# Editing a minibinder against a Bacillus group-specific protein

Target, a Bacillus group-specific protein or possibly one domain of it: MKKKKKIDLNSTLCKIVEECEQVQKIGTFNFKKIDNDFFLTDIDYDLLKLLHLSKKDVINKNLKDICINRKTKNLLYSVCQTAWESNLANVFTICLHDILYCFILKTITSEKVGKMVRGYCVPVNQNGEFRITDSITTFSRNDFI

Starting design, a 63-residue minibinder: MKEEMKKILQNIDNYTAEEIAEFMESKGFDAGTPEERKKLAPTPAEQKQFALALLLLIYKYYG

In silico complex, binder last:
């Protein structure tokens, strides 16, 4: 019974990620850090469709080239870098097609590729239970190419 | 409970990141230490976006 036990933040996010990986509906992406830059090395097809992106336009691109403006570049870099430096997951939100999505970012280590920042897309507010305002979103679709 | 979370989410401008974290802890969730939150979100605006995103996930999965 989890209701009365204090639920660890990292445990909560890991449980959500684990549950989403077992359900096929989650979209994921990977950033690999090379020197001081993050490069998008993988992105799921379902996430490309959700974002209306072509793989050729984003794969292996520097994070800076995916973001439209400096504010977006700095914020997304900060989210990736803090997740990279810590053993903690970071999160942000974006509204797409009137659905609010949370992205959970955490580091993973692959035997083949090494350390990466992996993002996991989770839909929230699917039933329109509350209004989506600029205050509740980190990014908009227009912040990216 | 769920209705309390919804009120916060509908009135987000009325709450600070610390108030949201305190709420989550009062419901049995560990929102992390102030230092952990500051490490992930150095500025107050980032801290509020982080707390808000976390609350949204808790609302979906535990609300």
């Amino acid at each position: 019974m989890k209701k009365k036990k204090k639920i660890d933040l990292n445990s909560t996010l890991c449980k959500i990620v684990e549950e989403c990986e077992q359900v096929q509906k989650i979209g994921t992406f990977n950033f690999k850090k090379i020197d001081n830059d993050f490069f998008l090395t993988d992105i799921d097809y379902d996430l490309l469709k959700l974002l209306h992106l072509s793989k050729k336009d984003v794969i292996n691109k520097n994070l800076k080239d995916i973001c439209i403006n400096r504010k977006t570049k700095n914020l997304l870099y900060s989210v990736c870098q803090t997740a990279w430096e810590s053993n903690l997951a970071n999160v942000f939100t974006i509204c797409l097609h009137d659905i609010l999505y949370c992205f959970i970012l955490k580091t993973i280590t692959s035997e083949k590729v090494g350390k990466m920042v992996r993002g996991y897309c989770v839909p929230v507010n699917q039933n329109g239970e509350f209004r989506i305002t600029d205050s509740i979103t980190t990014f908009s679709r227009n912040d990216f190419i | 409970m769920k209705e309390e979370m919804k009120k916060i989410l509908q009135n987000i401008d009325n709450y600070t990141a610390e108030e949201i974290a305190e709420f989550m802890e009062s419901k049995g969730f560990d929102a992390g230490t102030p230092e952990e939150r500051k490490k992930l979100a150095p500025t107050p605006a980032e801290q509020k976006q982080f707390a808000l995103a976390l609350l949204l996930l808790i609302y979906k999965y535990y609300g």

The site combined a helical face of the target (Leu9, Thr12, Ile16), nonpolar strand residues (Val91, Cys102, Ile104, Val122) and flanking loops (Ile7, Phe130, Ile136). The binder laid its fourth helix across this surface, with its other helices and a loop touching the edges. All structures and effects described here were predicted, and none was measured. Each variant was built from and compared with the reference, the best design up to that point.

## 1. Leu9→Tyr and Tyr61→Leu

This variant ranked about level with the starting design. Binder Tyr9 kept leucine's contact with target Phe130, reached Thr133 and hydrogen-bonded to the Arg131 backbone. Binder Leu61 still touched target Ile16 and Glu19 but lost Val122. A gain may have offset a loss, or neither mattered much. The reference was unchanged.

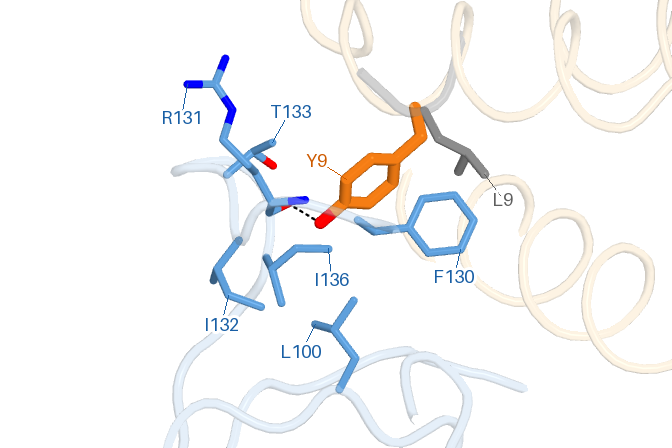
Binder Leu9→Tyr near target Phe130, Arg131 and Thr133, with the old side chain gray, the new one orange and target residues blue. Only one of the repeated predictions is pictured each time, with dashes for its possible hydrogen bonds; the discussion ignores those that don't recur across predictions.

## 2. Tyr61→Asp

The edit was expected to reduce affinity greatly and was dropped. Binder Tyr61 had rested against target Ile16, Glu19 and Val122, whereas the aspartate variant could not be placed reliably on the target. A short, charged side chain probably suited neither the nonpolar surface nor the nearby negative charge of Glu19.

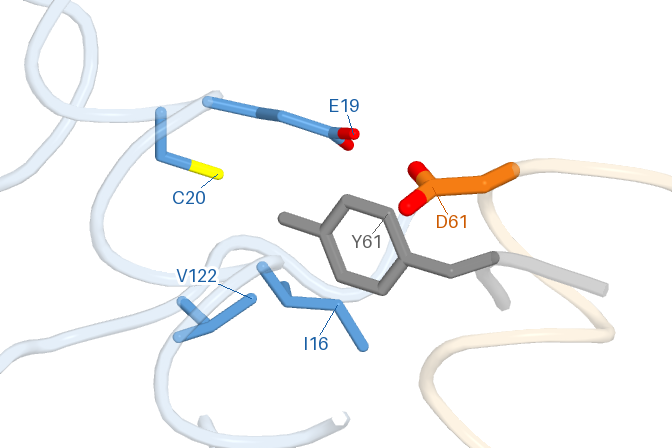
Binder Tyr61→Asp with target Ile16, Glu19, Cys20 and Val122.

## 3. Glu46→Gln

The ranking hardly moved, so the reference stood. Binder Glu46 had only grazed target Ser78, and glutamine formed a hydrogen bond to it. Such a bond may add little when both groups could bond to water instead.

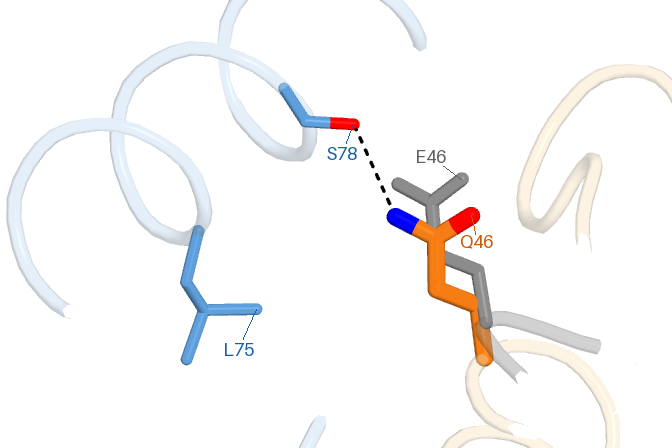
Binder Glu46→Gln beside target Leu75 and Ser78.

## 4. Asp30→Asn

Predicted affinity stayed about the same, and the edit was not kept. Asparagine removed a like-charge pairing with target Asp8, retained the backbone hydrogen bond to Ile7 and added one to Leu9, but lost contact with Lys6. This binder loop seemed to attach mainly through its backbone, which either residue could supply.

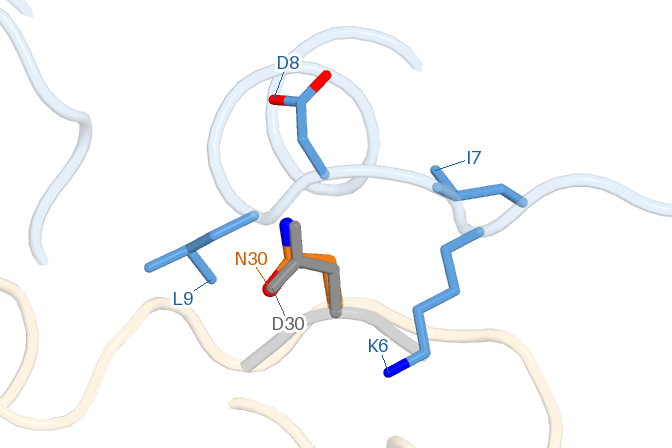
Binder Asp30→Asn alongside target Lys6, Ile7, Asp8 and Leu9.

## 5. Ala45→Glu and Leu54→Phe

The variant was predicted to bind more tightly and became the reference. Binder Ala45 had lacked a steady partner, while glutamate formed a salt bridge with target Lys71. Binder Phe54 extended leucine's contact with target Leu9 to Thr12 and Leu13, plausibly filling the space against that helix more fully. Either edit, or both, could have supplied the gain.

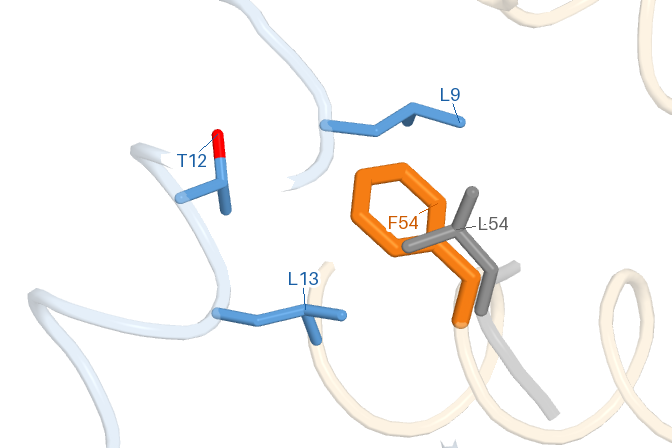
Binder Leu54→Phe against target Leu9, Thr12 and Leu13.

## 6. Pro42→Val and Gln49→Asp

This pair ranked worse and was discarded. Binder Pro42 had lightly touched target Ser78 and Thr82, and binder Gln49 had brushed target Thr93 and Ser135 to Thr137. Neither replacement held a steady contact. Nearby, binder Leu40 and Glu46 lost hydrogen bonds to target Asn90 and Ser78, suggesting that the original residues helped position their neighbours.

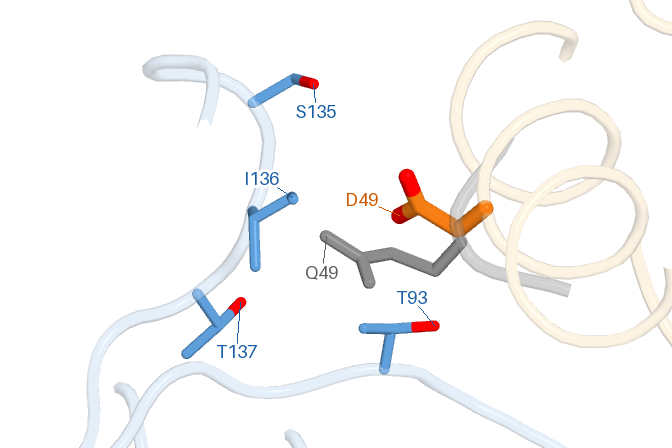
Binder Gln49→Asp near target Thr93, Ser135, Ile136 and Thr137.

## 7. Leu9→Thr

By the score, this variant was neither superior nor inferior, and leucine stayed. Binder Thr9 touched target Phe130 as leucine had. Together with the earlier tyrosine variant, this suggested a position tolerant of different sizes.

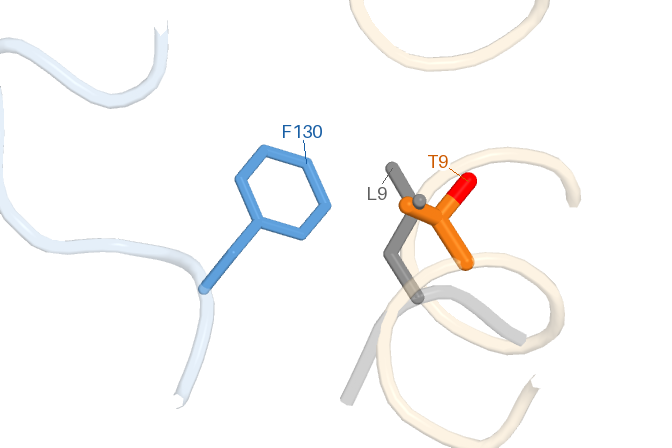
Binder Leu9→Thr next to target Phe130.

## 8. Asp13→Glu

The edit was expected to enhance affinity and was carried forward. Binder Asp13 had hydrogen-bonded to target Thr133 and Ser135, yet the longer glutamate only skimmed Ser135. These contacts did not explain the gain. Glutamate generally favors helices more than aspartate does, so it may have steadied the binder's first helix.

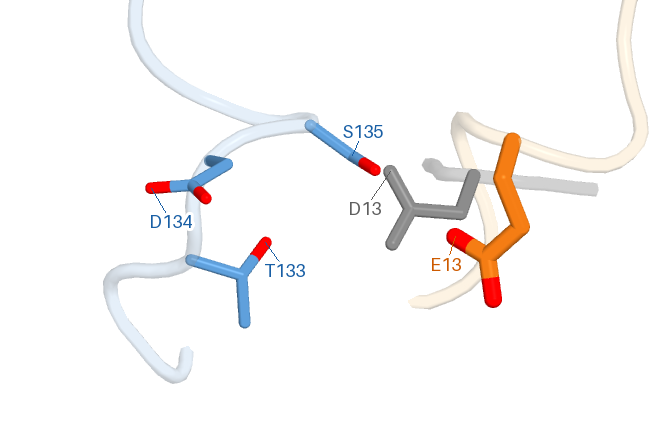
Binder Asp13→Glu near target Thr133, Asp134 and Ser135.

## 9. Phe29→Leu, Ala31→Thr and Tyr61→Phe

Weaker binding was predicted, and the reference remained. Binder residue 29 switched from target Thr12 to Ile7, while residue 31 still only grazed target Leu9. Binder Phe61 kept tyrosine's contacts with target Ile16, Cys20 and Val122. Elsewhere, the salt bridge to target Lys71 and the hydrogen bond to Asn90 disappeared. The smaller residue 29 may have let the binder shift, but no edit was isolated.

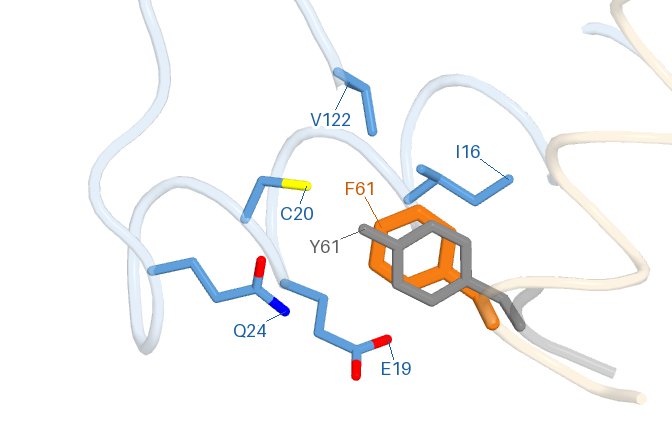
Binder Tyr61→Phe with target Ile16, Cys20 and Val122.

## 10. Glu13→Asp and Leu57→Phe

This variant was far inferior by the score and was set aside. Binder Asp13 settled against target Ser135, reversing an edit that had helped. Binder Phe57 kept leucine's contacts with target Cys102, Ile104 and Val122 and added Leu13, Ile16 and Val124. However, binder Leu40 lost target Asn90, and binder Phe54 lost target Thr12. The ring may have crowded the central pocket, although the reversal probably shared the cost.

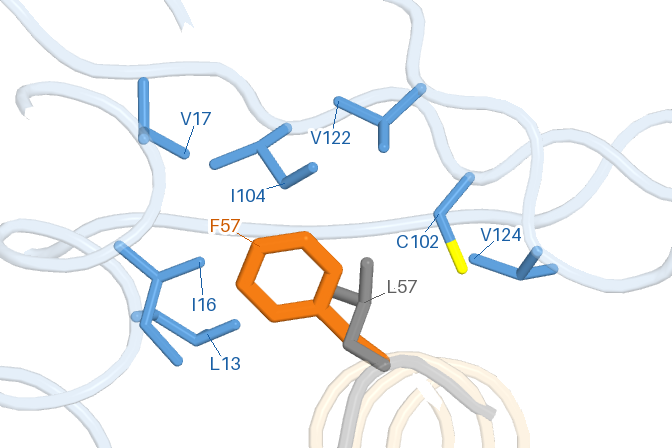
Binder Leu57→Phe among target Leu13, Ile16, Cys102, Ile104, Val122 and Val124.

## 11. Glu45→Pro

The variant ranked worse, so glutamate was retained. Binder Pro45 lost the salt bridge to target Lys71 and found no steady partner. This suggested a useful role for the charge, though proline's constraint on the backbone could also have contributed.

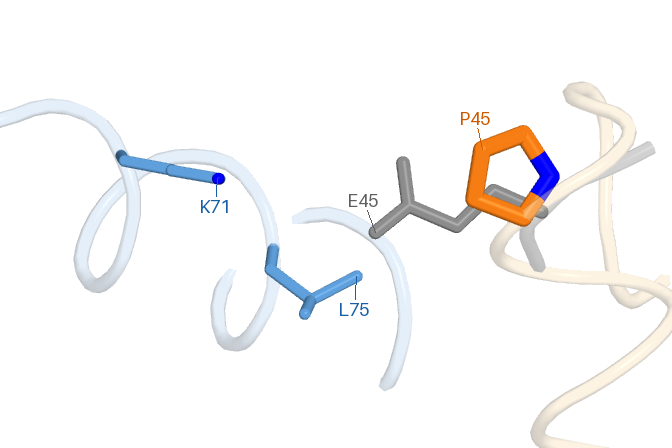
Binder Glu45→Pro near target Lys71 and Leu75.

## 12. Phe29→Glu, Phe54→His and Leu56→Asp

These edits were predicted to weaken binding severely, and none was kept. Binder Phe29 had touched target Thr12, binder Phe54 had covered target Leu9, Thr12 and Leu13, and binder Leu56 had met target Cys102, Val124 and Phe130. The variant gave no dependable binding arrangement. Burying polar or charged groups against these largely nonpolar surfaces was probably costly, but the individual effects could not be separated.

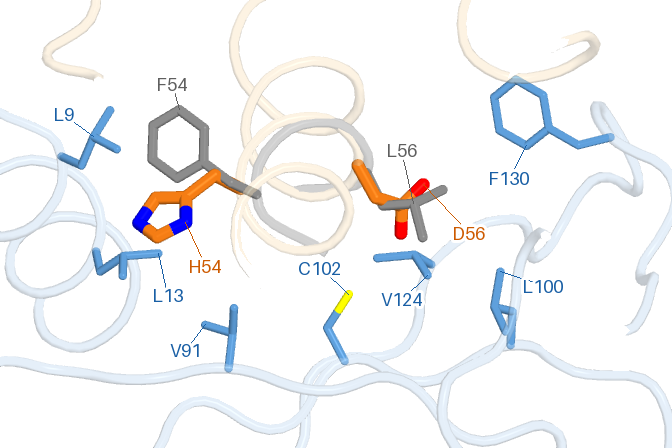
Binder Leu56→Asp and Phe54→His, laid onto the earlier design's pose, with target Leu9, Leu13, Cys102, Val124 and Phe130.

## 13. Glu25→Asp, Ala31→Thr and Leu52→Tyr

This combination was superior by the score and became the reference. Binder Asp25 preserved the salt bridge to target Lys6, and binder Thr31, like alanine, only brushed target Leu9. Binder Tyr52 retained target Ile136 and also reached Leu100. Elsewhere, binder Glu13 gained a salt bridge to target Arg131, and binder Gln49 bonded to the target Val91 backbone. Broader coverage by the tyrosine ring was a plausible contributor, though it was not tested alone.

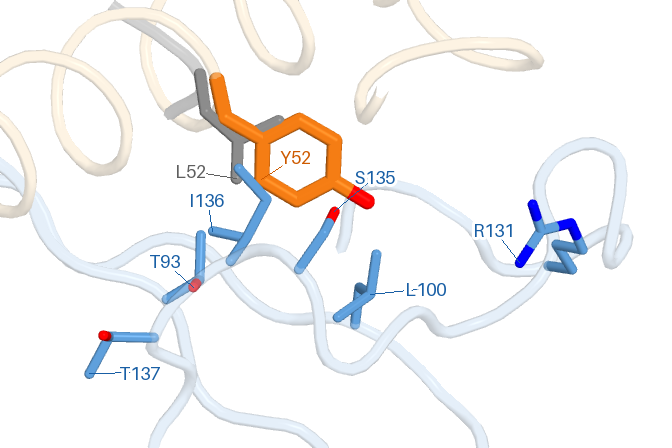
Binder Leu52→Tyr near target Leu100, Arg131 and Ile136.

## 14. Lys39→Gln and Phe50→Leu

Affinity was expected to fall, and both edits were dropped. Binder residue 39 exchanged a faint contact with target Thr82 for a firmer one with Ser86. Binder Phe50 had pressed against target Leu9, Asn90 and Val91, whereas leucine lost Leu9 and scarcely reached the others. The smaller side chain may have left this space underfilled.

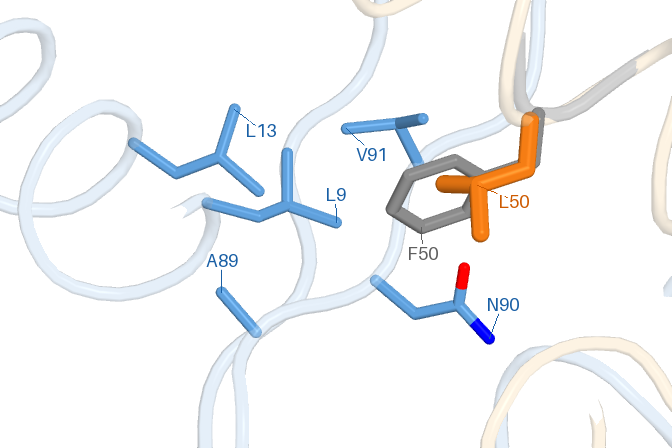
Binder Phe50→Leu with target Leu9, Asn90 and Val91.

## 15. Gln10→Glu and Lys60→Arg

The variant ranked about equal to the reference, which was kept. Binder Glu10 touched target Phe130 as glutamine had. Binder Arg60 traded lysine's hydrogen bond to the target Pro123 backbone for one to Gln126 and a contact with Val124. Either long, basic side chain appeared able to find a partner there.

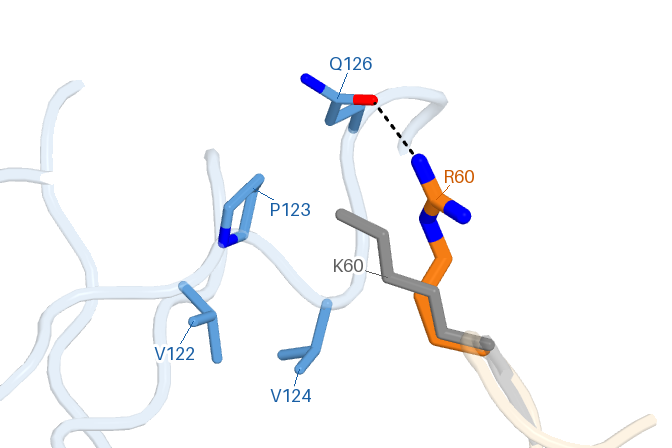
Binder Lys60→Arg near target Pro123, Val124 and Gln126.

## 16. Gln10→Glu and Tyr61→Phe

No clear change in affinity was predicted, and neither edit was adopted. Binder Glu10 again kept target Phe130. Binder Phe61 retained target Ile16, Cys20 and Val122 and added Glu19. Tyrosine's hydroxyl thus seemed dispensable, making Tyr61→Phe a less likely cause of the decline in variant 9.

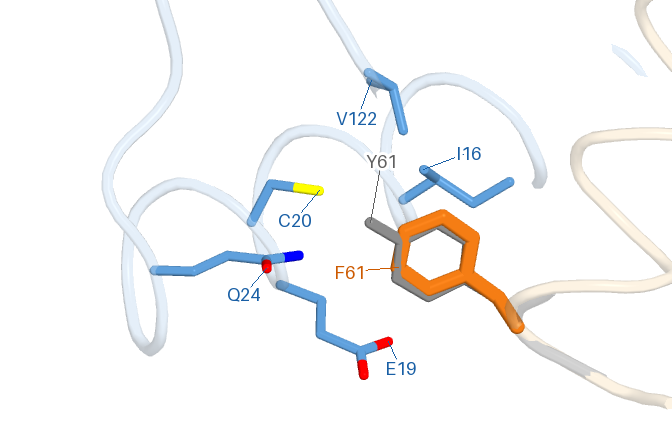
Binder Tyr61→Phe with target Ile16, Glu19, Cys20 and Val122.

## 17. Leu40→Asn and Lys48→Trp

This variant ranked far worse and was discarded. Binder Leu40 had nestled against target Thr82, Leu88 and Asn90, with a backbone hydrogen bond to Asn90. Asparagine lost that bond and made only faint contacts. Binder residue 48 moved from target Ile136 to Ser135. Losing a nonpolar anchor was a likely cause, but the bulky tryptophan may also have interfered.

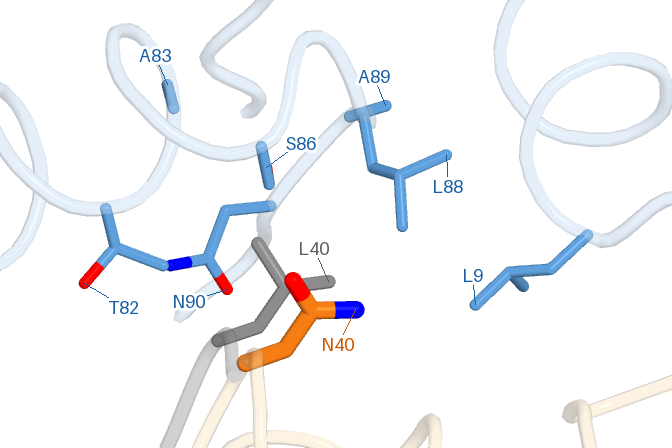
Binder Leu40→Asn near target Thr82, Ser86, Leu88 and Asn90.

## What the target wants from a binder

The best design overall was variant 13: MKEEMKKILQNIENYTAEEIAEFMDSKGFDTGTPEERKKLAPTPEEQKQFAYAFLLLIYKYYG

It carried Asp13→Glu, Glu25→Asp, Ala31→Thr, Ala45→Glu, Leu52→Tyr and Leu54→Phe. It ranked far better than the start, and its interface was predicted with confidence.

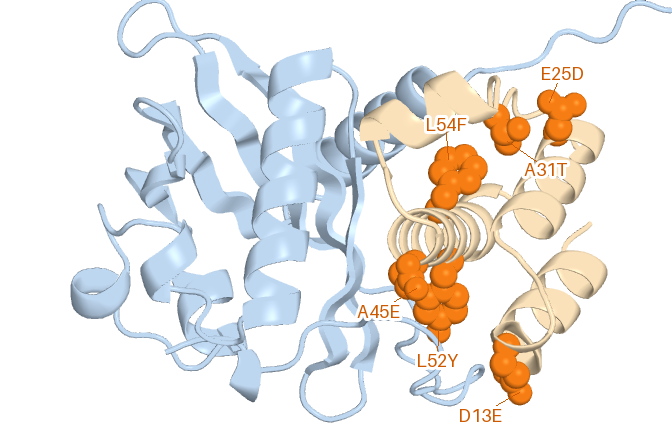
The final complex, with the target pale blue, the binder pale orange and side chains that differ from the start as orange spheres.

The predictions favored a well-fitted nonpolar face on the binder's fourth helix. Binder Phe50 and Phe54 covered target Leu9 and its surroundings, and binder Tyr52 spanned target Leu100 and Ile136. Leucines at binder positions 56 and 57 suited the surface around target Cys102, and an aromatic ring or leucine at 61 suited target Ile16. Binder Leu40 anchored one flank at target Leu88 and Asn90. Much of this evidence came from combined edits.

At the edges, the predictions favored backbone pairing of binder residues 28 and 30 with target Ile7, an acidic residue at binder position 25 facing target Lys6, and glutamate at 13. Binder Glu45 also outranked proline, although its salt bridge was not among the final contacts. Binder positions 9, 10, 46 and 60 and the side chain at 30 tolerated the substitutions tried.

The predictions argued against aspartate at binder position 61 and, less directly, against polar replacements at 29, 40, 54 and 56, a smaller residue at 50, a bulkier one at 57, and changing Pro42 and Gln49 together. Extra contacts alone did not guarantee a better ranking, and size and polarity matched to each patch appeared to matter more.